User: The target is a EutP/PduV family microcompartment system protein from Enterococcus malodoratus: MRRHIMIMGPANSGKSTAANWLNETNRTLKKTQDTIYGKYTIDTPSAYLENDWMYRYLFSISQTAGRLLCLVDGKRTTNLYPPNFVKAFNCPAVGLIKSPDTEDEKRIAIEYLKAAGVDEWYVFDLKDEKLKTMKDQWIAELGGKDEVYH

The starting minibinder is: SMIENFKDFLKPVAKFAPKNGLNVAKVVINTIENYLDAISGFKKMISDMAEMIESSDDDEEDEEQLERLEELLEDYDEFEEELKKILDKYKKSQ

The predicted pose of the binder on its target:
């Protein structure tokens, strides 16, 4: 059963903020390298993306995920996602762009996502009503249809 | 394709890097070297996953994933060849 949104991204890409946003929590960021489970989320350590020998942990975790949330920051000079990375997973991916300060930063973040094989993305802006609608939809889709009378 | 996405990425790099005092050739070289390293590690993992899927009880989801992984491995071989050509070009111009 695919009950969670798996969150991944480089260090300082806003993973803890995104997890709080999806779970509607205010948890303080902890100094840990462990995977953190929330009501709707699996927050994966940036190390699993930063070290290619740890990709197996991302694949293993993804077996219980209904969606990948790929965080990016256009201020980075390199793309940590391998080309077409998300195509190896068995669930759909969506990108979330950390607060770009310029159009160039937004454009670079989009190119990082496209290179990773992600074809849907949003700027992470809590005031964006479309993003809030998408959040509710992603959560509603977890586990396929909701469990019915068991 | 992966090579087309990489070429599309180069467009904003050419504009953005000089604005921030960055050498375009060095950014391109670093990007390619990072991709080649990441692809090498990812291919090992994909190959290990494919072997596990082949040795397990089949179902339709496993067979579809195996096909995607095998196609991805082939696409990576082609992409690596193209990246190495571009890398050689930029290193010779240094």
């Amino acid at each position: 059963m695919r009950r969670h949104i798996m969150i991944m991204g480089p260090a300082n890409s806003g993973k803890s903020t995104a997890a709080n946003w999806l779970n509607e929590t205010n948890r303080t960021l902890k100094k840990t390298q462990d995977t953190i489970y929330g009501k709707y989320t699996i927050d994966t350590p940036s190390a699993y993306l930063e070290n290619d020998w740890m990709y197996r942990y991302l694949f293993s975790i993804s077996q219980t995920a209904g969606r990948l949330l790929c965080l990016v920051d256009g201020k980075r000079t390199t793309n940590l996602y391998p080309p077409n990375f998300v195509k190896a997973f068995n669930c759909p991916a969506v990108g979330l762009i950390k607060s770009p300060d310029t159009e160039d930063e937004k454009r670079i973040a989009i190119e990082y996502l496209k290179a990773a094989g992600v074809d849907e993305w949003y700027v992470f802006d809590l005031k964006d009503e479309k993003l809030k609608t998408m959040k509710d939809q992603w959560i509603a889709e977890l586990g396929g249809k909701d469990e019915v009378y068991h | 394709s992966m090579i087309e996405n990489f070429k599309d990425f180069l467009k904003p790099v050419a504009k953005f890097a000089p604005k921030n005092g960055l050498n375009v050739a060095k950014v391109v070289i670093n990007t390619i070297e990072n991709y080649l390293d990441a692809i090498s590690g990812f291919k090992k993992m994909i190959s290990d996953m494919a072997e596990m899927i082949e040795s397990s009880d089949d179902d339709e989801e496993d067979e579809e994933q195996l096909e995607r992984l095998e196609e991805l491995l082939e696409d990576y071989d082609e992409f690596e060849e193209e990246l190495k050509k571009i890398l050689d070009k930029y290193k010779k111009s240094q």

Where do they meet?

Expert: The binder's three helices cover the target's stretch from N79 to N90 and neighbouring helical surfaces, one bearing Y55 and F59, another I108 and Y112. All structures and binding effects here are computed predictions, not laboratory measurements.

User: On binder helix 1, F9 rests against the target's E111 and Y112. What does F9M do?

Expert: Predicted affinity rises sharply, and this variant becomes the running best. M9 keeps both contacts and adds target N79, while binder P12 and V13 settle against target I108 and Y112. A slimmer, flexible side chain may let the helix seat better, even though binder D8 now approaches the like-charged E111.

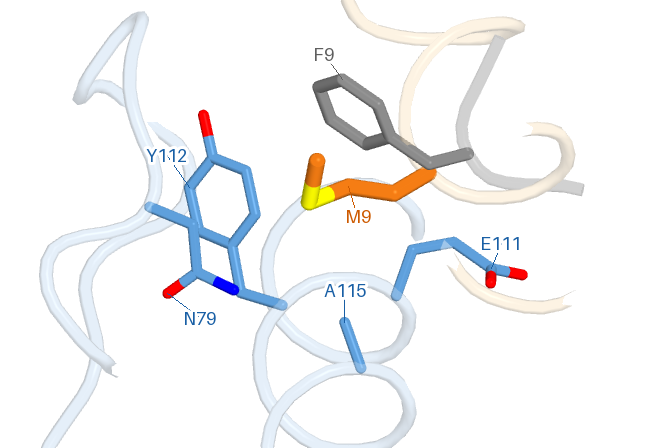
F9M, with the old side chain in gray, the new in orange, and target N79, E111, Y112 and A115 in blue. Only one of the repeated predictions is pictured each time, with dashes for its possible hydrogen bonds; a bond that most other predictions lack is treated as absent in the text.

User: M45, on binder helix 2, lies against target Y55, R56 and F59. What about M45F?

Expert: Predicted affinity hardly moves, so M45 stays. The ring meets the same residues, apparently offering no advantage, and binder M9 and L22 lose touch with target N79 and T77.

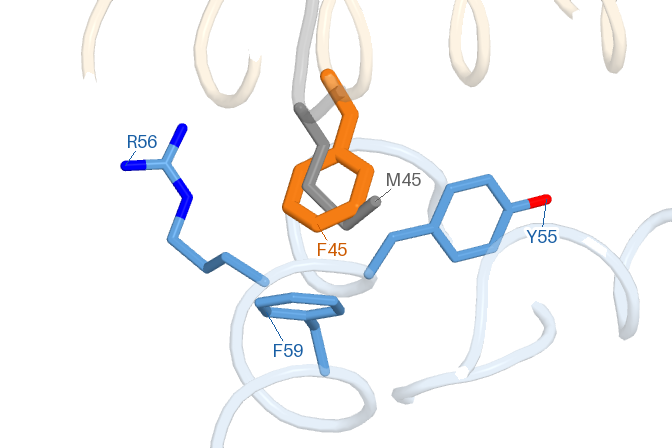
M45F beside target Y55, R56 and F59.

User: In the running best, Q65 on helix 3 only grazes target N90. How does Q65H fare?

Expert: Predicted affinity rises, and the replacement is kept. H65 lies against N90 and hydrogen-bonds to the backbone of target A88. Its rigid ring probably holds a bonding group in place better than glutamine does.

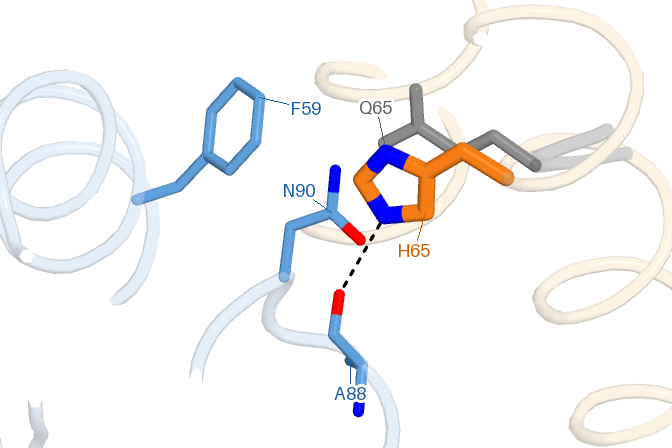
Q65H with target F59, A88 and N90.

User: Binder Y35, on helix 2, hydrogen-bonds to target N79 and leans on P83. What happens with Y35K?

Expert: Predicted affinity falls steeply. K35 finds no lasting partner, the binder shifts, and helix 1 loses contacts with target D104, I108 and E111. Aromatic rings sit well against proline, so the tyrosine may help orient the whole binder.

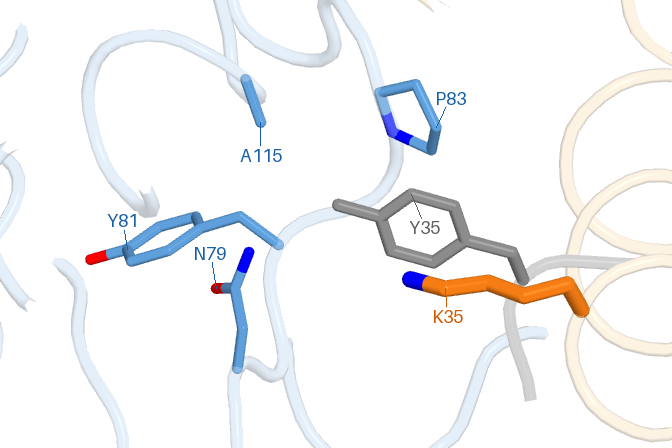
Y35K with target N79, Y81, P83 and A115.

User: And M2D, where the binder's helix 1 methionine touches target P83 and N84?

Expert: Here predicted affinity falls. D2 hydrogen-bonds to N84 but gives up the packing, and binder N5 loses contact with target A115. An exposed hydrogen bond seems poor payment for uncovering the proline.

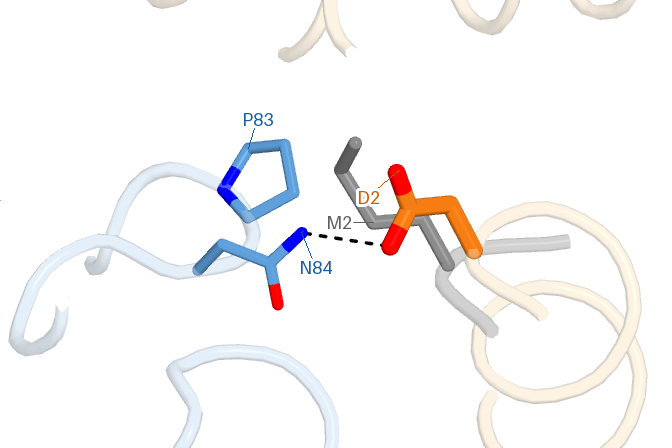
M2D next to target P83 and N84.

User: That N5 also hydrogen-bonds to the backbone of target K114, besides touching A115. What does N5H give?

Expert: A fall in predicted affinity. H5 merely brushes A115 and the bond is gone, suggesting that the ring cannot reproduce the geometry of asparagine's amide.

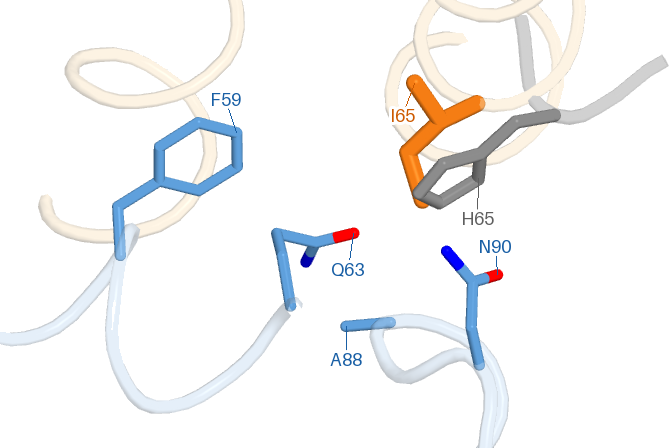
N5H near target K114 and A115.

User: L69, on binder helix 3, sits against target A88. How about L69F?

Expert: Predicted affinity falls. F69 makes no consistent contact, and binder N5 and H65 lose their packing against target A115 and N90. The ring is probably the wrong shape for the space beside A88.

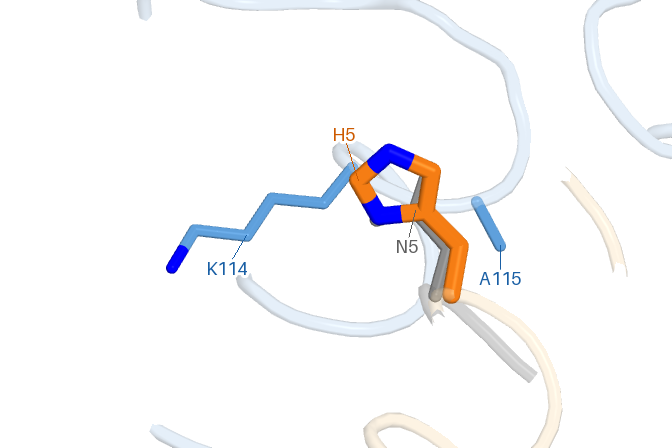
L69F with target F59 and A88.

User: Binder M49, on helix 2, contacts target F59. What follows from M49Y?

Expert: Predicted affinity stays about level, so M49 remains. Y49 keeps F59 and hydrogen-bonds to target Q63, and binder E61 gains polar links to target R2 and N90. Lost packing at target A115 and P82 may offset those gains.

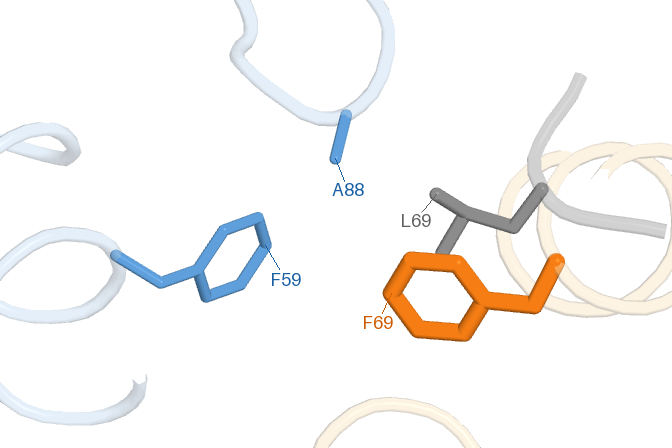
M49Y with target F59, Q63 and A88.

User: Binder M9 touches target N79, E111 and Y112. What does M9R do?

Expert: There is a large fall in predicted affinity. R9 forms no stable contact, even with the oppositely charged E111, and helix 1 loses its packing at target I108 and A115. Together with F9M, this suggests a spot suited to a flexible, nonpolar side chain.

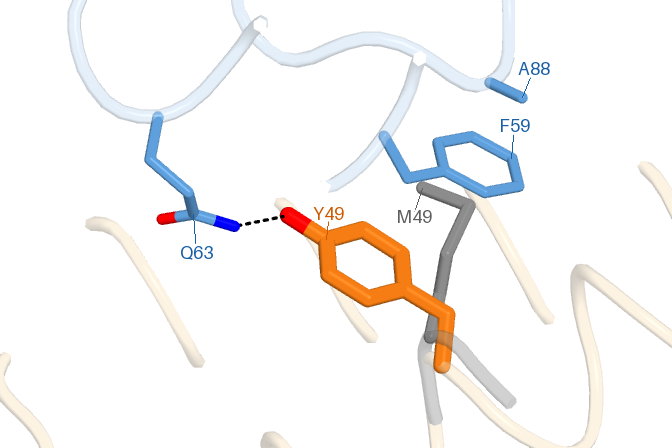
M9R with target Y112 and A115, the old binder overlaid on the new pose.

User: R68, on binder helix 3, hydrogen-bonds to target N90. And R68L?

Expert: Predicted affinity falls a long way. L68 has no dependable target contact, although a salt bridge appears between binder K44 and target D52. Leucine presumably lacks the reach and hydrogen-bond donors to engage this loop.

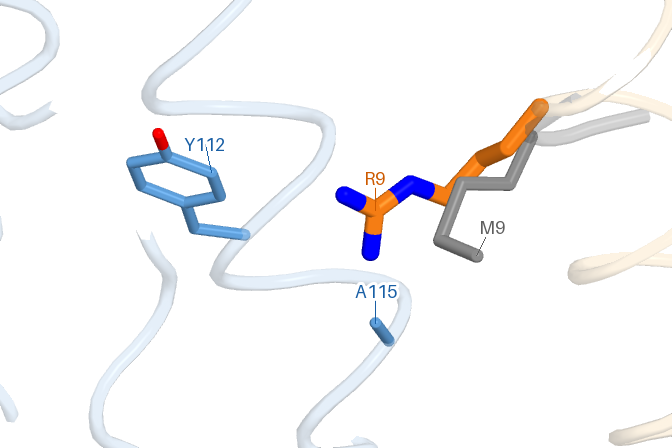
R68L with target K87, A88, F89 and N90.

User: One turn along, binder L72 rests on target A88. How does L72I compare?

Expert: Predicted affinity falls. Yet I72 touches both K87 and A88, and binder K15 and E61 gain polar links to target D104 and N90. The contacts do not explain the result; isoleucine's weaker preference for helices might contribute.

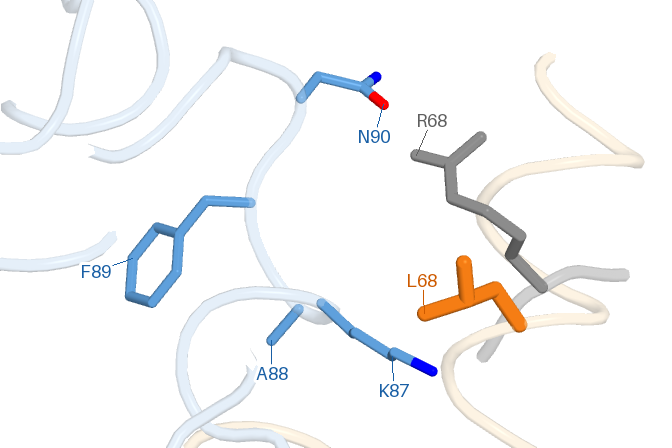
L72I beside target N84, K87 and A88.

User: E33, on binder helix 2, has no regular partner on the target. What about E33K?

Expert: Predicted affinity is essentially unchanged, and E33 stays. K33 has no partner either, so the charge reversal is probably too remote to matter.

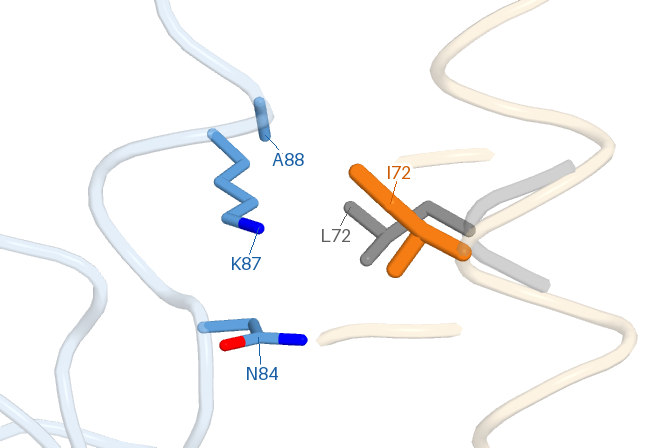
E33K, with no target residue near enough to draw.

User: Its neighbour N34 just brushes target T78. What does N34D give?

Expert: Much the same predicted affinity, so the variant is set aside. D34 also only skims T78, likely too lightly for its charge to count.

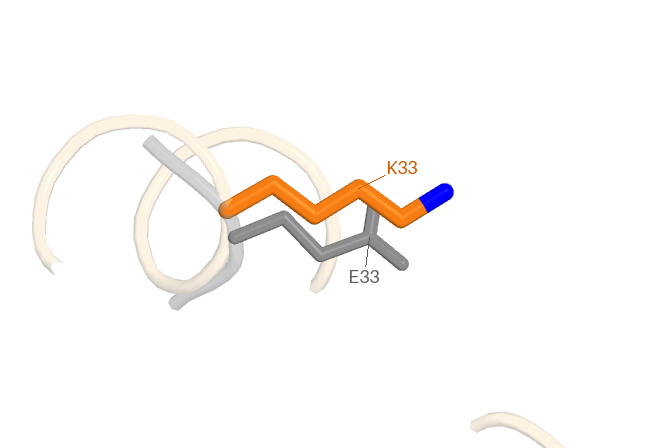
N34D near target T78.

User: Binder H65 bonds to the target's A88 backbone and lies against N90. What happens with H65K?

Expert: Predicted affinity falls. K65 still touches N90 but lacks the backbone bond, which supports the idea that this bond is histidine's advantage.

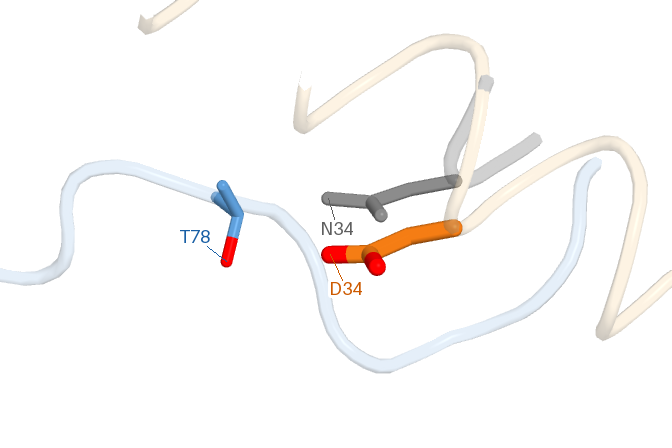
H65K with target F59, Q63, A88 and N90.

User: And L69Q, replacing the binder leucine that meets target A88?

Expert: This variant's predicted affinity falls. Q69 scarcely reaches A88. With both a polar amide and an aromatic ring faring worse, the position appears to favor leucine's size and nonpolar character.

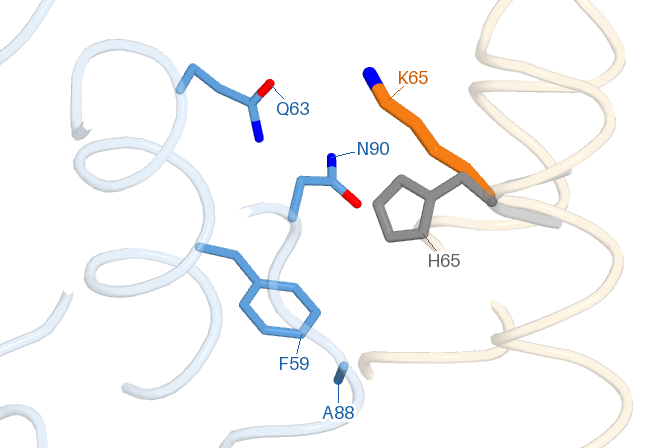
L69Q next to target A88.

User: D37, on binder helix 2, makes only glancing contact with target D52. How does D37K fare?

Expert: Predicted affinity rises, making this the running best. K37 forms a salt bridge with D52, plausibly turning mild repulsion into attraction.

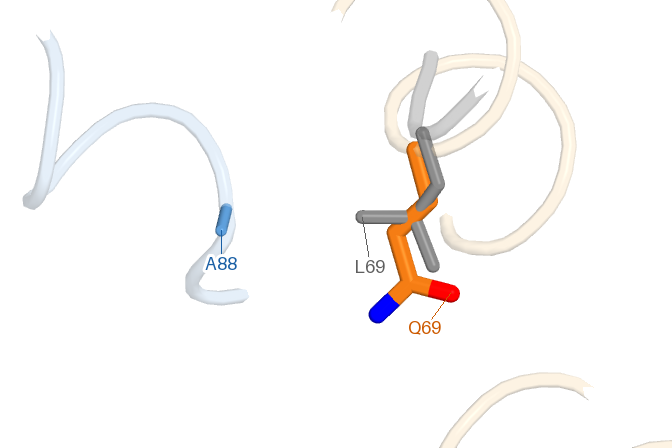
D37K with target D52 and W53.

User: Is any variant missing from that account?

Expert: Yes: H65I belongs between M2D and N5H, and is compared with the running best of that stage, F9M+Q65H. There, binder H65 bonds to the target's A88 backbone and touches N90. With the replacement, predicted affinity falls. I65 only grazes target Q63, A88 and N90, and its side chain cannot hydrogen-bond. New packing at target R56, F59 and P82 apparently fails to compensate.

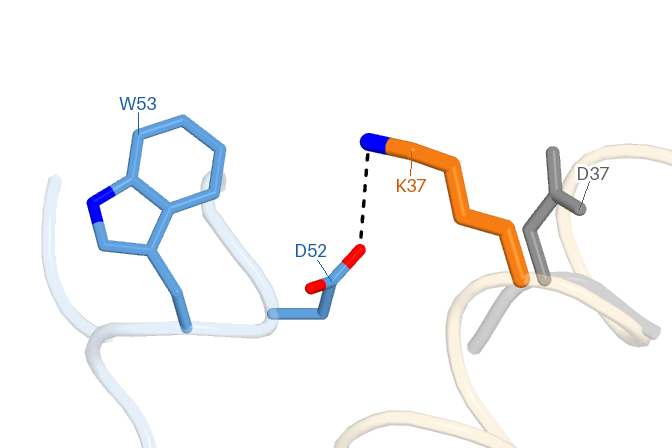
H65I with target F59, Q63, A88 and N90.

User: Which design comes out best overall?

Expert: F9M+Q65H+D37K, with a confidently modelled interface and predicted affinity far above the start: SMIENFKDMLKPVAKFAPKNGLNVAKVVINTIENYLKAISGFKKMISDMAEMIESSDDDEEDEEHLERLEELLEDYDEFEEELKKILDKYKKSQ

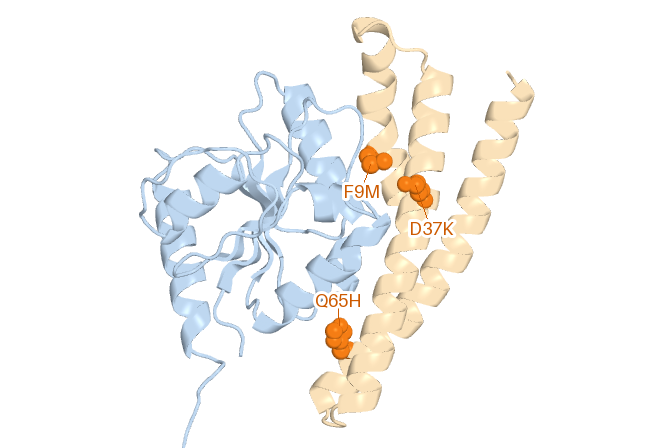
The final complex, with the target pale blue, the binder pale orange and the side chains that differ from the start as orange spheres.

User: What does this target want from a binder?

Expert: The predictions favor well-fitted nonpolar side chains on the binder: methionine at 9 against target Y112, methionine at 2 and tyrosine's ring at 35 over target P83, and leucines at 69 and 72 around target A88. They also favor precisely placed polar groups, with binder N5 and H65 bonding to the target backbone, R68 engaging the target's N90 loop, and K37 facing target D52.

They disfavor charged replacements at binder positions 2, 9 and 35, reshaping either leucine, and giving up the hydrogen bonds at 5, 65 or 68. Aromatic rings at 45 or 49 and charge changes at 33 or 34 bring no clear predicted benefit.